User: The target is the Ger(x)C family spore germination C-terminal domain-containing protein from Alkalihalobacillus deserti.

Target sequence: MNDGEIGIELSESKSDIEPKFQDDKLSIKVKITGEADVAEVNTKLNLMSSNVFTELEKKTNNEIKDVVLKVISSAQKEFKSDIFGFGEIVHQKNSKEWAKLKESWRESFPDVPVDVHVDIKIQRTGTISDPFQNELIKE

Starting antibody Fv, with heavy (HC) and light (LC) chains each numbered sequentially: VH: EVQLLESGPGLVKPSQTLSLTCTVSGGSISSAFFYWSWIRQHPGKGLEWIGYIYYAGFPFYNPSLKSRVAMSVDTSKNQFSLTLSSVTAADTAVYYCARESDDGSDGSIWGQGTLVTVSS VL: DIQMTQSPSSLSASVGDRVTIACRASQSVSNYLNWYQQKPGKAPKLLIYAASRLQSGVPSRFSGSGSGTDFTLTISSVRPEDFATYFCQQLWDRPFTFGQGTKVDIK

Predicted starting complex, target first:
């Protein structure tokens, strides 16, 4: 993961997918949670400042969201193939509604609305000071 | 109906660790689309957000407390927990657990609260 | 941290009065704003979420408005059971801070 002048490395993550039905209309919610570290610093940004760190976290989450949306859009619009298994998840979580959808799923999948939400914590690389012993090259 | 209930010792000595557990009933803690929070209210003062955790075990802490706070989840017991180390009298408060949605589309649900007193 | 400032800190109202409580954020929080009611000895109870959406089971005399930095909770016609302290909370940025509270006394 790359955030312009600052490298970000995911250390742990989890993806969750949940179907949602409203008025017999299906949508998919995708949630990504996890933790990431500052891995590379190419600028003199003050990473001890909570304002800078908060903006870095928001930007990183938005960039991850955009990448995920592009991959989903490719599967829906270009390949028209449910490579993520959304159909199976609908089946597992709501078999009654899946029964209505399964015969036409190939035609329906490309048009299913997908809402992606990302909440990744950007960890400070410990208490960063100017001492070189802390391997600042990873920041 | 989802309900949350805080439990743990009501009296803790200075320098010890405060431990609390929130038990969730009427619903599952294993949902990524809610987060599970701890909030405290000091006597005669306002509310302070302590942090939250997702069921997968990813916590987010108030920076003012992060060196002393830890949170965990036990999905098999439908519970999440808070520890706060090295307590002082300033940590005396009513502690609440809560379920919240991070997209603002769903209402928060709070437990009844439990008073923790830190006294020598 | 985003600071949340409520005004007034307290007020007195007669039954039937319109009550308005303001909450101001130190920076934009979009519509990520909750309003809570807290009665003595009880947990806060959610009234309004997403700035303007009424929580299920909350009387329609409660309403919320605003976005960005300026928010308002309104009680259109105060009832005796509305004697309480009211808090706003932003849920835009961690830490999710609360206003200092507004105490409403009913006469």
């Amino acid at each position: 993961m790359n955030d312009g002048e600052i490298g970000i490395e995911l250390s742990e993550s989890k993806s969750d997918i949940e179907p949602k039905f409203q008025d017999d209309k299906l949508s998919i919610k995708v949630k990504i949670t996890g933790e990431a570290d500052v891995a590379e610093v190419n600028t003199k940004l003050n990473l001890m400042s909570s304002n800078v760190f908060t903006e870095l976290e928001k930007k990183t989450n938005n960039e991850i969201k955009d990448v995920v949306l592009k991959v989903i859009s490719s599967a829906q619009k270009e390949f028209k193939s449910d490579i993520f298994g959304f159909g199976e998840i609908v089946h597992q979580k709501n078999s009654k509604e899946w029964a209505k959808l399964k015969e036409s799923w190939r035609e329906s999948f490309p048009d299913v609305p997908v809402d992606v939400h990302v909440d990744i914590k950007i960890q400070r690389t410990g208490t960063i000071s100017d001492p070189f012993q802390n391997e600042l090259i990873k920041e | 109906e989802v309900q949350l209930l805080e439990s743990g010792p009501g009296l803790v000595k200075p320098s010890q660790t405060l431990s609390l557990t929130c038990t969730v009933s009427g619903g599952s803690i294993s949902s990524a689309f809610f987060y599970w929070s701890w909030i405290r209210q000091h006597p005669g003062k306002g509310l302070e957000w302590i942090g939250y955790i997702y069921y997968a075990g990813f916590p987010f802490y108030n920076p003012s407390l992060k060196s002393r706070v830890a949170m965990s989840v036990d999905t098999s017991k439908n519970q999440f927990s808070l520890t706060l180390s090295s307590v002082t009298a300033a940590d005396t408060a009513v502690y609440y657990c809560a379920r919240e949605s991070d997209d603002g589309s769903d209402g928060s649900i709070w437990g009844q609260g439990t008073l923790v007193t830190v006294s020598s | 941290d985003i600071q949340m400032t409520q005004s007034p800190s307290s007020l007195s109202a007669s039954v039937g009065d319109r009550v308005t409580i303001a909450c101001r954020a130190s920076q934009s929080v979009s519509n990520y704003l909750n309003w809570y009611q807290q009665k003595p000895g009880k947990a806060p109870k959610l009234l309004i979420y997403a700035a303007s959406r009424l929580q299920s089971g909350v009387p329609s005399r409660f309403s919320g408005s605003g976005s960005g930095t300026d928010f308002t909770l309104t009680i259109s016609s105060v009832r005796p059971e509305d004697f309480a302290t009211y808090f706003c909370q932003q849920l835009w940025d961690r830490p999710f801070t609360f206003g200092q509270g507004t105490k409403v006394d009913i006469k």

Model: All structures and outcomes here are computed, and none has been tested experimentally.

User: What does HC A32S + LC D93Q do?

Model: Computed binding goes up, making this variant the incumbent. In CDR-H1, A32 packs against target D16 and K31; serine keeps the D16 contact and adds a hydrogen bond. In CDR-L3, Q93 trades a salt bridge with target K58 for packing against T54 and K58. Either change could be responsible.

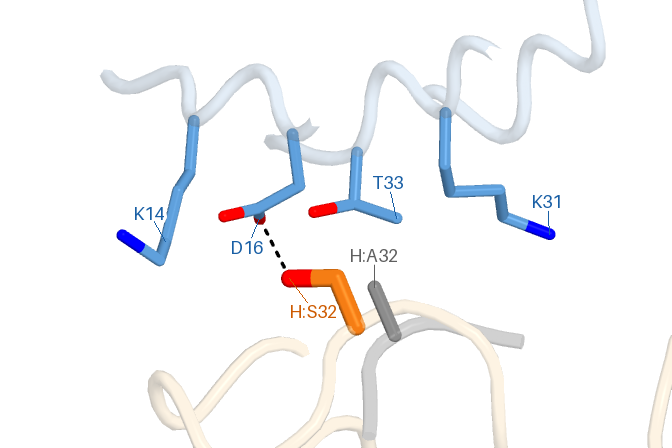
HC A32S near target K14, D16, K31 and T33, with the old side chain gray, the new one orange and target residues blue. Dashes in these pictures mark polar contacts in a single prediction; the text goes by what most predictions agree on, which may be fewer bonds.

User: And HC D103R?

Model: Computed binding goes down sharply. D103, in CDR-H3, forms a salt bridge with target K29, whereas the arginine variant has no reliable pose. A longer, positive side chain probably suits this lysine-bearing strand poorly.

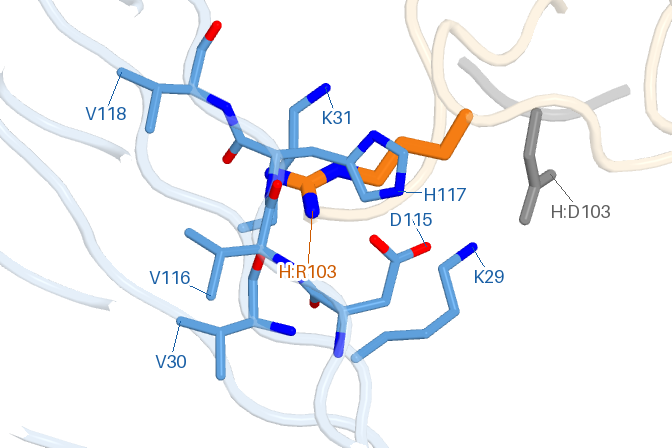
HC D103R laid onto the earlier pose, near target K29, K31, D115 and H117.

User: What about HC F58A + D103N?

Model: Computed binding drops steeply, and the antibody cannot be placed with confidence. Alanine removes a CDR-H2 ring lying against target E12, T33, G34 and E35, while asparagine removes the charge paired with target K29. Both losses may matter.

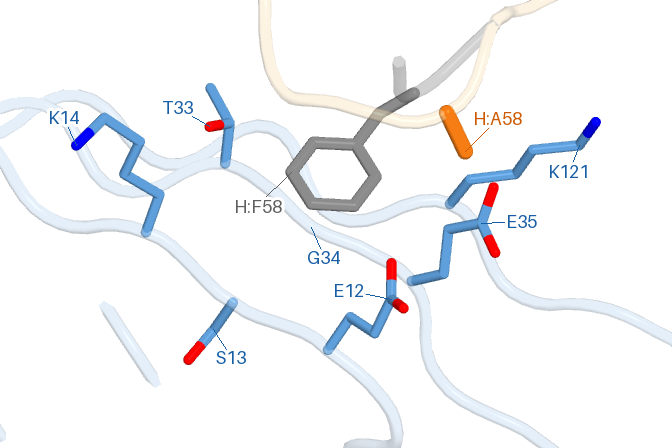
HC F58A laid onto the earlier pose, near target E12, T33, G34 and E35.

User: How does HC A56N fare?

Model: Computed binding rises, and the change is kept. In CDR-H2, alanine only grazes target K14. Asparagine packs against it, makes a backbone hydrogen bond with it and also bonds to target D16 and T33, so an amide seems well matched here. The pose shifts, with HC S32 leaving target D16 to bond with E18 and K29.

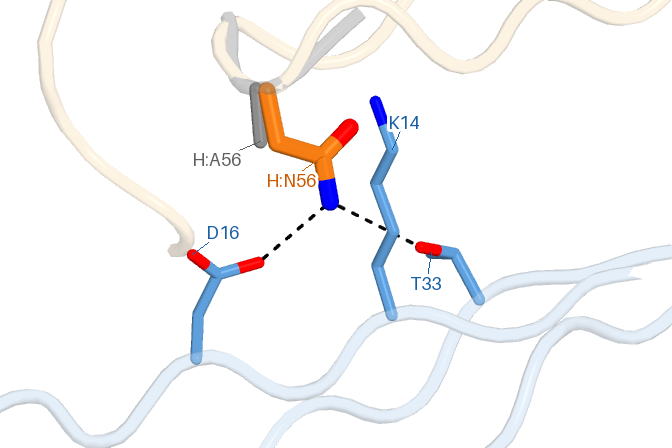
HC A56N near target K14, D16 and T33, with the old binder laid onto the new pose.

User: Suppose we take HC S32T + Y52L + N56Y.

Model: Computed binding goes far down, with no dependable pose. In the incumbent, S32 hydrogen-bonds to target E18 and K29, Y52 to D119, and N56 to K14, D16 and T33. Leucine cannot replace the tyrosine's bond, and the other two changes may add crowding, but their effects cannot be separated.

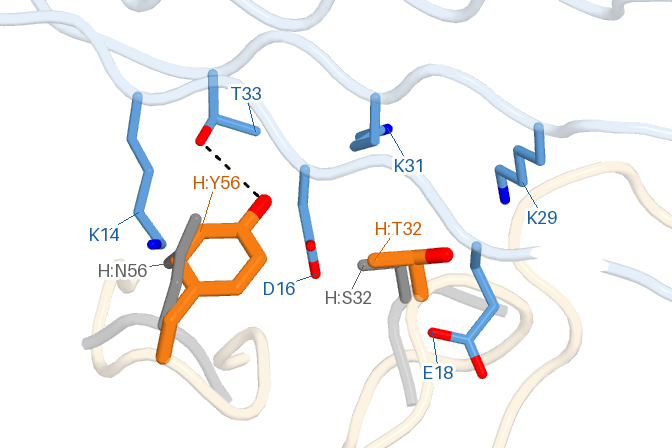
HC N56Y and S32T near target K14, D16, E18, K29, K31 and T33.

User: What happens with HC Y55F + LC N31S?

Model: Computed binding holds about level, so the incumbent stays. HC Y55, in CDR-H2, only brushes target D16 and K93, and phenylalanine packs against D16, suggesting the hydroxyl is dispensable. LC position 31 has no lasting target contact either way.

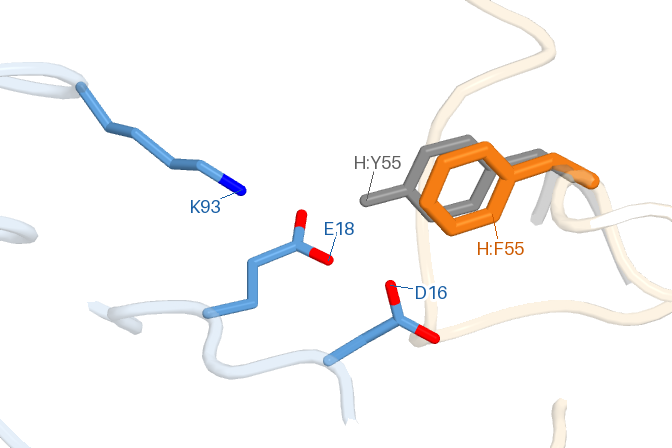
HC Y55F near target D16, E18 and K93.

User: And HC F33P + D102L?

Model: There is a large fall in computed binding, and no trustworthy pose emerges. F33, in CDR-H1, lies against target E18, K20 and K29, while D102, in CDR-H3, forms salt bridges with K29 and K31. Proline removes the ring and constrains the backbone, and leucine offers the lysines no countercharge; either could explain the fall.

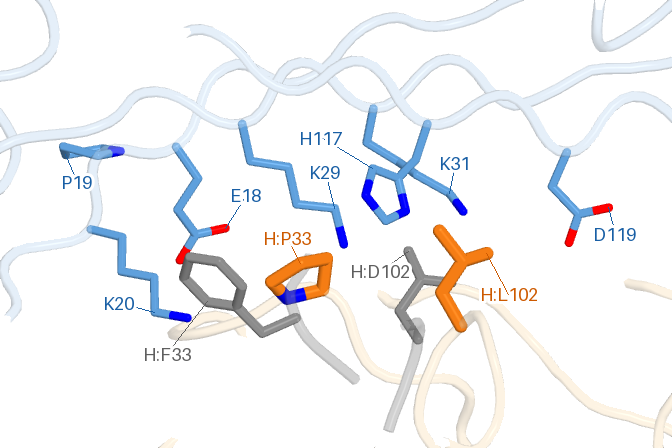
HC F33P and D102L laid onto the earlier pose, near target E18, K20, K29 and K31.

User: What of HC Y54F + F58I?

Model: Computed binding goes down heavily, leaving the pose uncertain. Phenylalanine lacks the hydroxyl that lets Y54, in CDR-H2, hydrogen-bond to target K31 and D119. Branched isoleucine may fit poorly where F58 covers target T33 and G34. Neither change can be blamed alone.

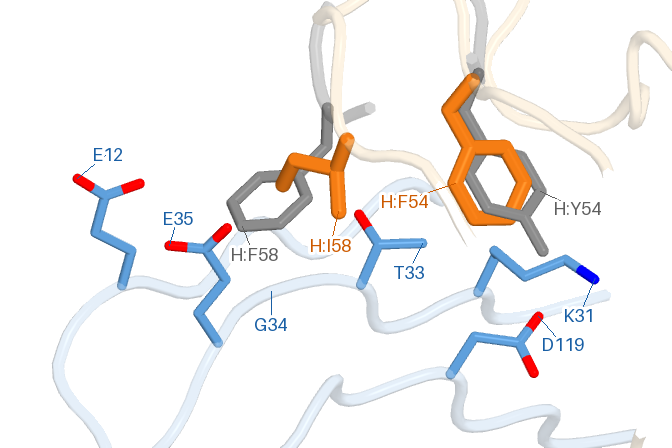
HC F58I and Y54F near target E12, K31, T33, G34, E35 and D119.

User: How about HC Y55F + LC Q27N?

Model: Computed binding goes up, giving a new incumbent. HC F55 again packs against target D16. In CDR-L1, the shorter N27 barely reaches target N51, to which Q27 hydrogen-bonds. The earlier level result with Y55F hints at a role for Q27N, but it is not tested alone, and these contacts do not explain the gain.

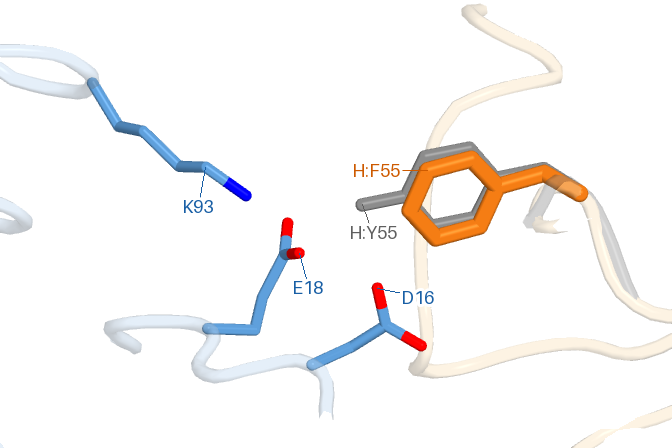
HC Y55F near target D16, E18 and K93.

User: What does HC S32Y + Y54W give?

Model: Much lower computed binding. Y32 packs against target K29 and K31 but loses the backbone hydrogen bond to K29. W54 still bonds to target D119 and reaches H117, but loses the bond to K31. HC F33, F55 and P59 also lose contacts, suggesting that the added bulk unsettles neighbouring residues.

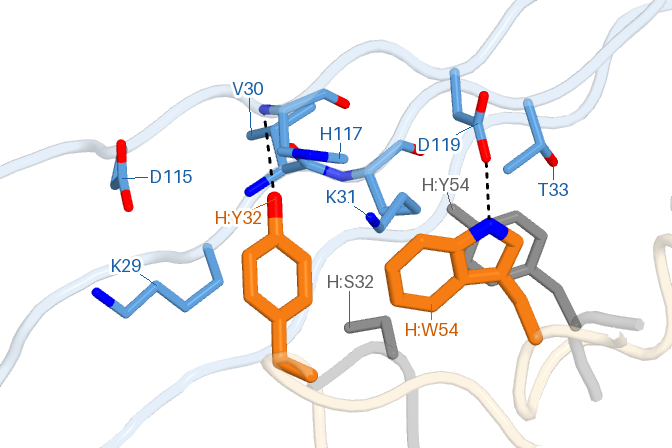
HC S32Y and Y54W near target K29, K31, T33, H117 and D119.

User: And HC F58Y + D102G + D103L?

Model: Computed binding plunges. The antibody adopts a different pose, with Y58 leaving the strand residues around target T33 for K58, K59 and N62. D102's salt bridges to target K29 and K31 vanish, and G102 merely skims L69. Position 103 moves from target H117 to L69, I72, S73 and V114. Losing both acids plausibly unmoors CDR-H3, though F58Y may contribute.

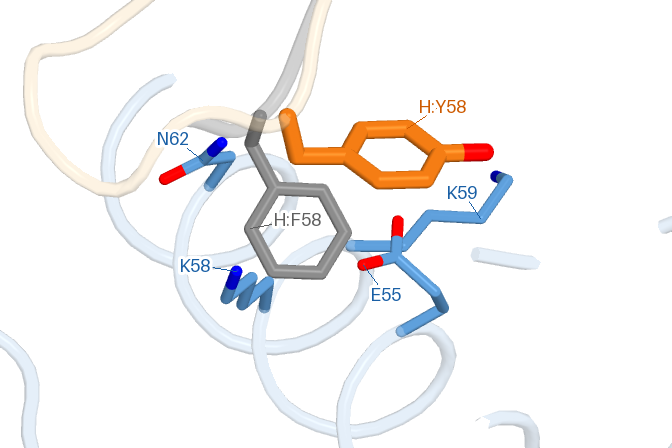
HC F58Y near target E55, K58, K59 and N62, with the old binder laid onto the new pose.

User: What about HC S31E + P59L + F60L?

Model: Computed binding climbs, and all three changes carry forward. In CDR-H1, S31 hardly meets target E18, whereas glutamate forms a salt bridge with K20. In CDR-H2, L59 loses proline's backbone hydrogen bond to target K121, and L60 keeps K121 packing but leaves D119. HC S32 regains its bond to target D16 amid other local rearrangements. The salt bridge is a plausible contributor, though not isolated.

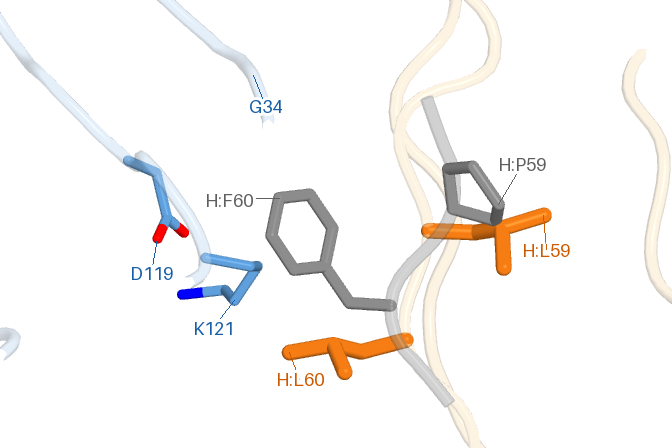
HC F60L and P59L near target G34, D119 and K121.

User: How does HC F33G + D103E do?

Model: Computed binding goes down a long way, without a credible pose. Glycine removes a ring that now rests on target K29, V30, K31, D115 and H117. Glutamate keeps the charge, but its extra length may disturb D103's hydrogen bond to target H117. Either could be costly.

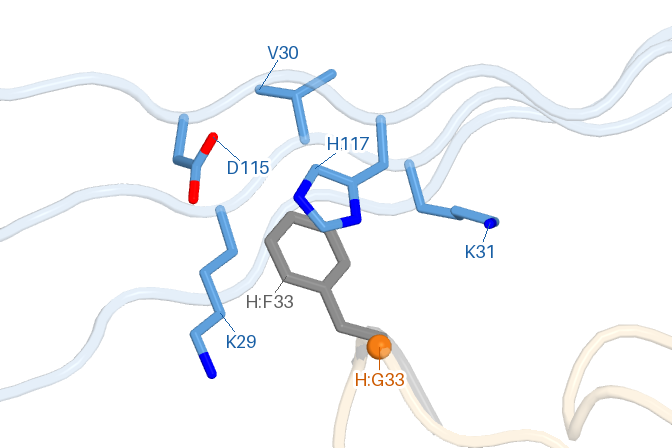
HC F33G laid onto the earlier pose, near target K29, V30, K31, D115 and H117.

User: And HC Y35R + Y54R + L60Y?

Model: Computed binding falls sharply. Y35, in CDR-H1, hydrogen-bonds to target K31 and D119, while R35 makes no consistent contact. R54 gives up the bond to target D16 and packing on D16, K31 and T33; it pairs with D119 but sits near positive K31. Y60 still packs against target K121. The pose shifts and HC S32 loses contacts, so the new salt bridge apparently cannot compensate.

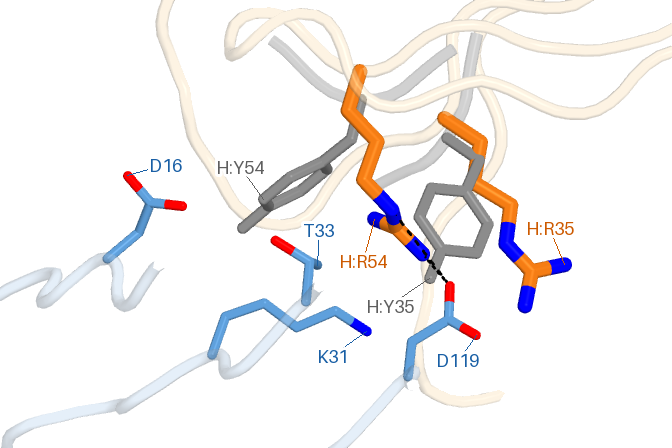
HC Y54R and Y35R near target D16, K31, T33 and D119.

User: Which design is best overall?

Model: The incumbent, carrying HC S31E + A32S + Y55F + A56N + P59L + F60L and LC Q27N + D93Q. Its computed binding is far above the start's, and its predicted interface is confident.

Its sequence: VH: EVQLLESGPGLVKPSQTLSLTCTVSGGSISESFFYWSWIRQHPGKGLEWIGYIYFNGFLLYNPSLKSRVAMSVDTSKNQFSLTLSSVTAADTAVYYCARESDDGSDGSIWGQGTLVTVSS VL: DIQMTQSPSSLSASVGDRVTIACRASNSVSNYLNWYQQKPGKAPKLLIYAASRLQSGVPSRFSGSGSGTDFTLTISSVRPEDFATYFCQQLWQRPFTFGQGTKVDIK

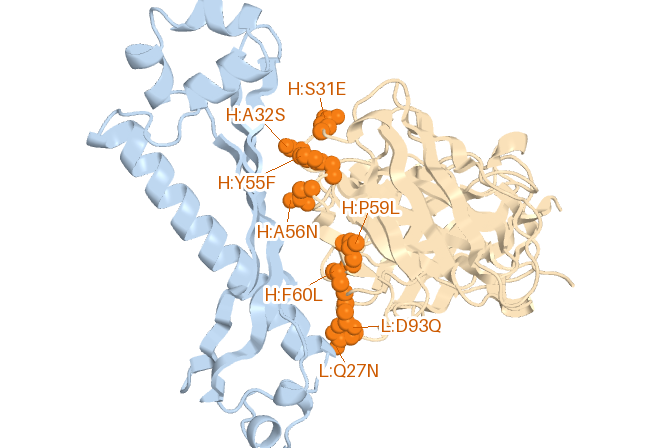
The final complex, with the target pale blue, the binder pale orange and side chains that differ from the start as orange spheres.

User: What does this target want from a binder?

Model: The predictions favor aromatic packing and well-placed polar groups across its strands. HC F33 covers target K29 to K31, HC F58 lies against T33, D119 and K121, and HC Y35, Y52 and Y54 hydrogen-bond to D16, K31 or D119. Compact polar HC S32 and N56 suit the region around target K14, D16 and E18. Acidic HC E31, D102 and D103 meet target K20, K31 and H117.

On the helical side, LC N27 and Q93 offer amides to target N51, LC W92 packs against T54, E55 and K58, and LC R94 pairs with E57 and D119.

The predictions disfavor arginine near target K29 and K31, stripping the CDR-H3 acids or core rings, and extra bulk at HC 32 and 54. Only HC A56N and D103R are tested singly, so the other preferences are less certain.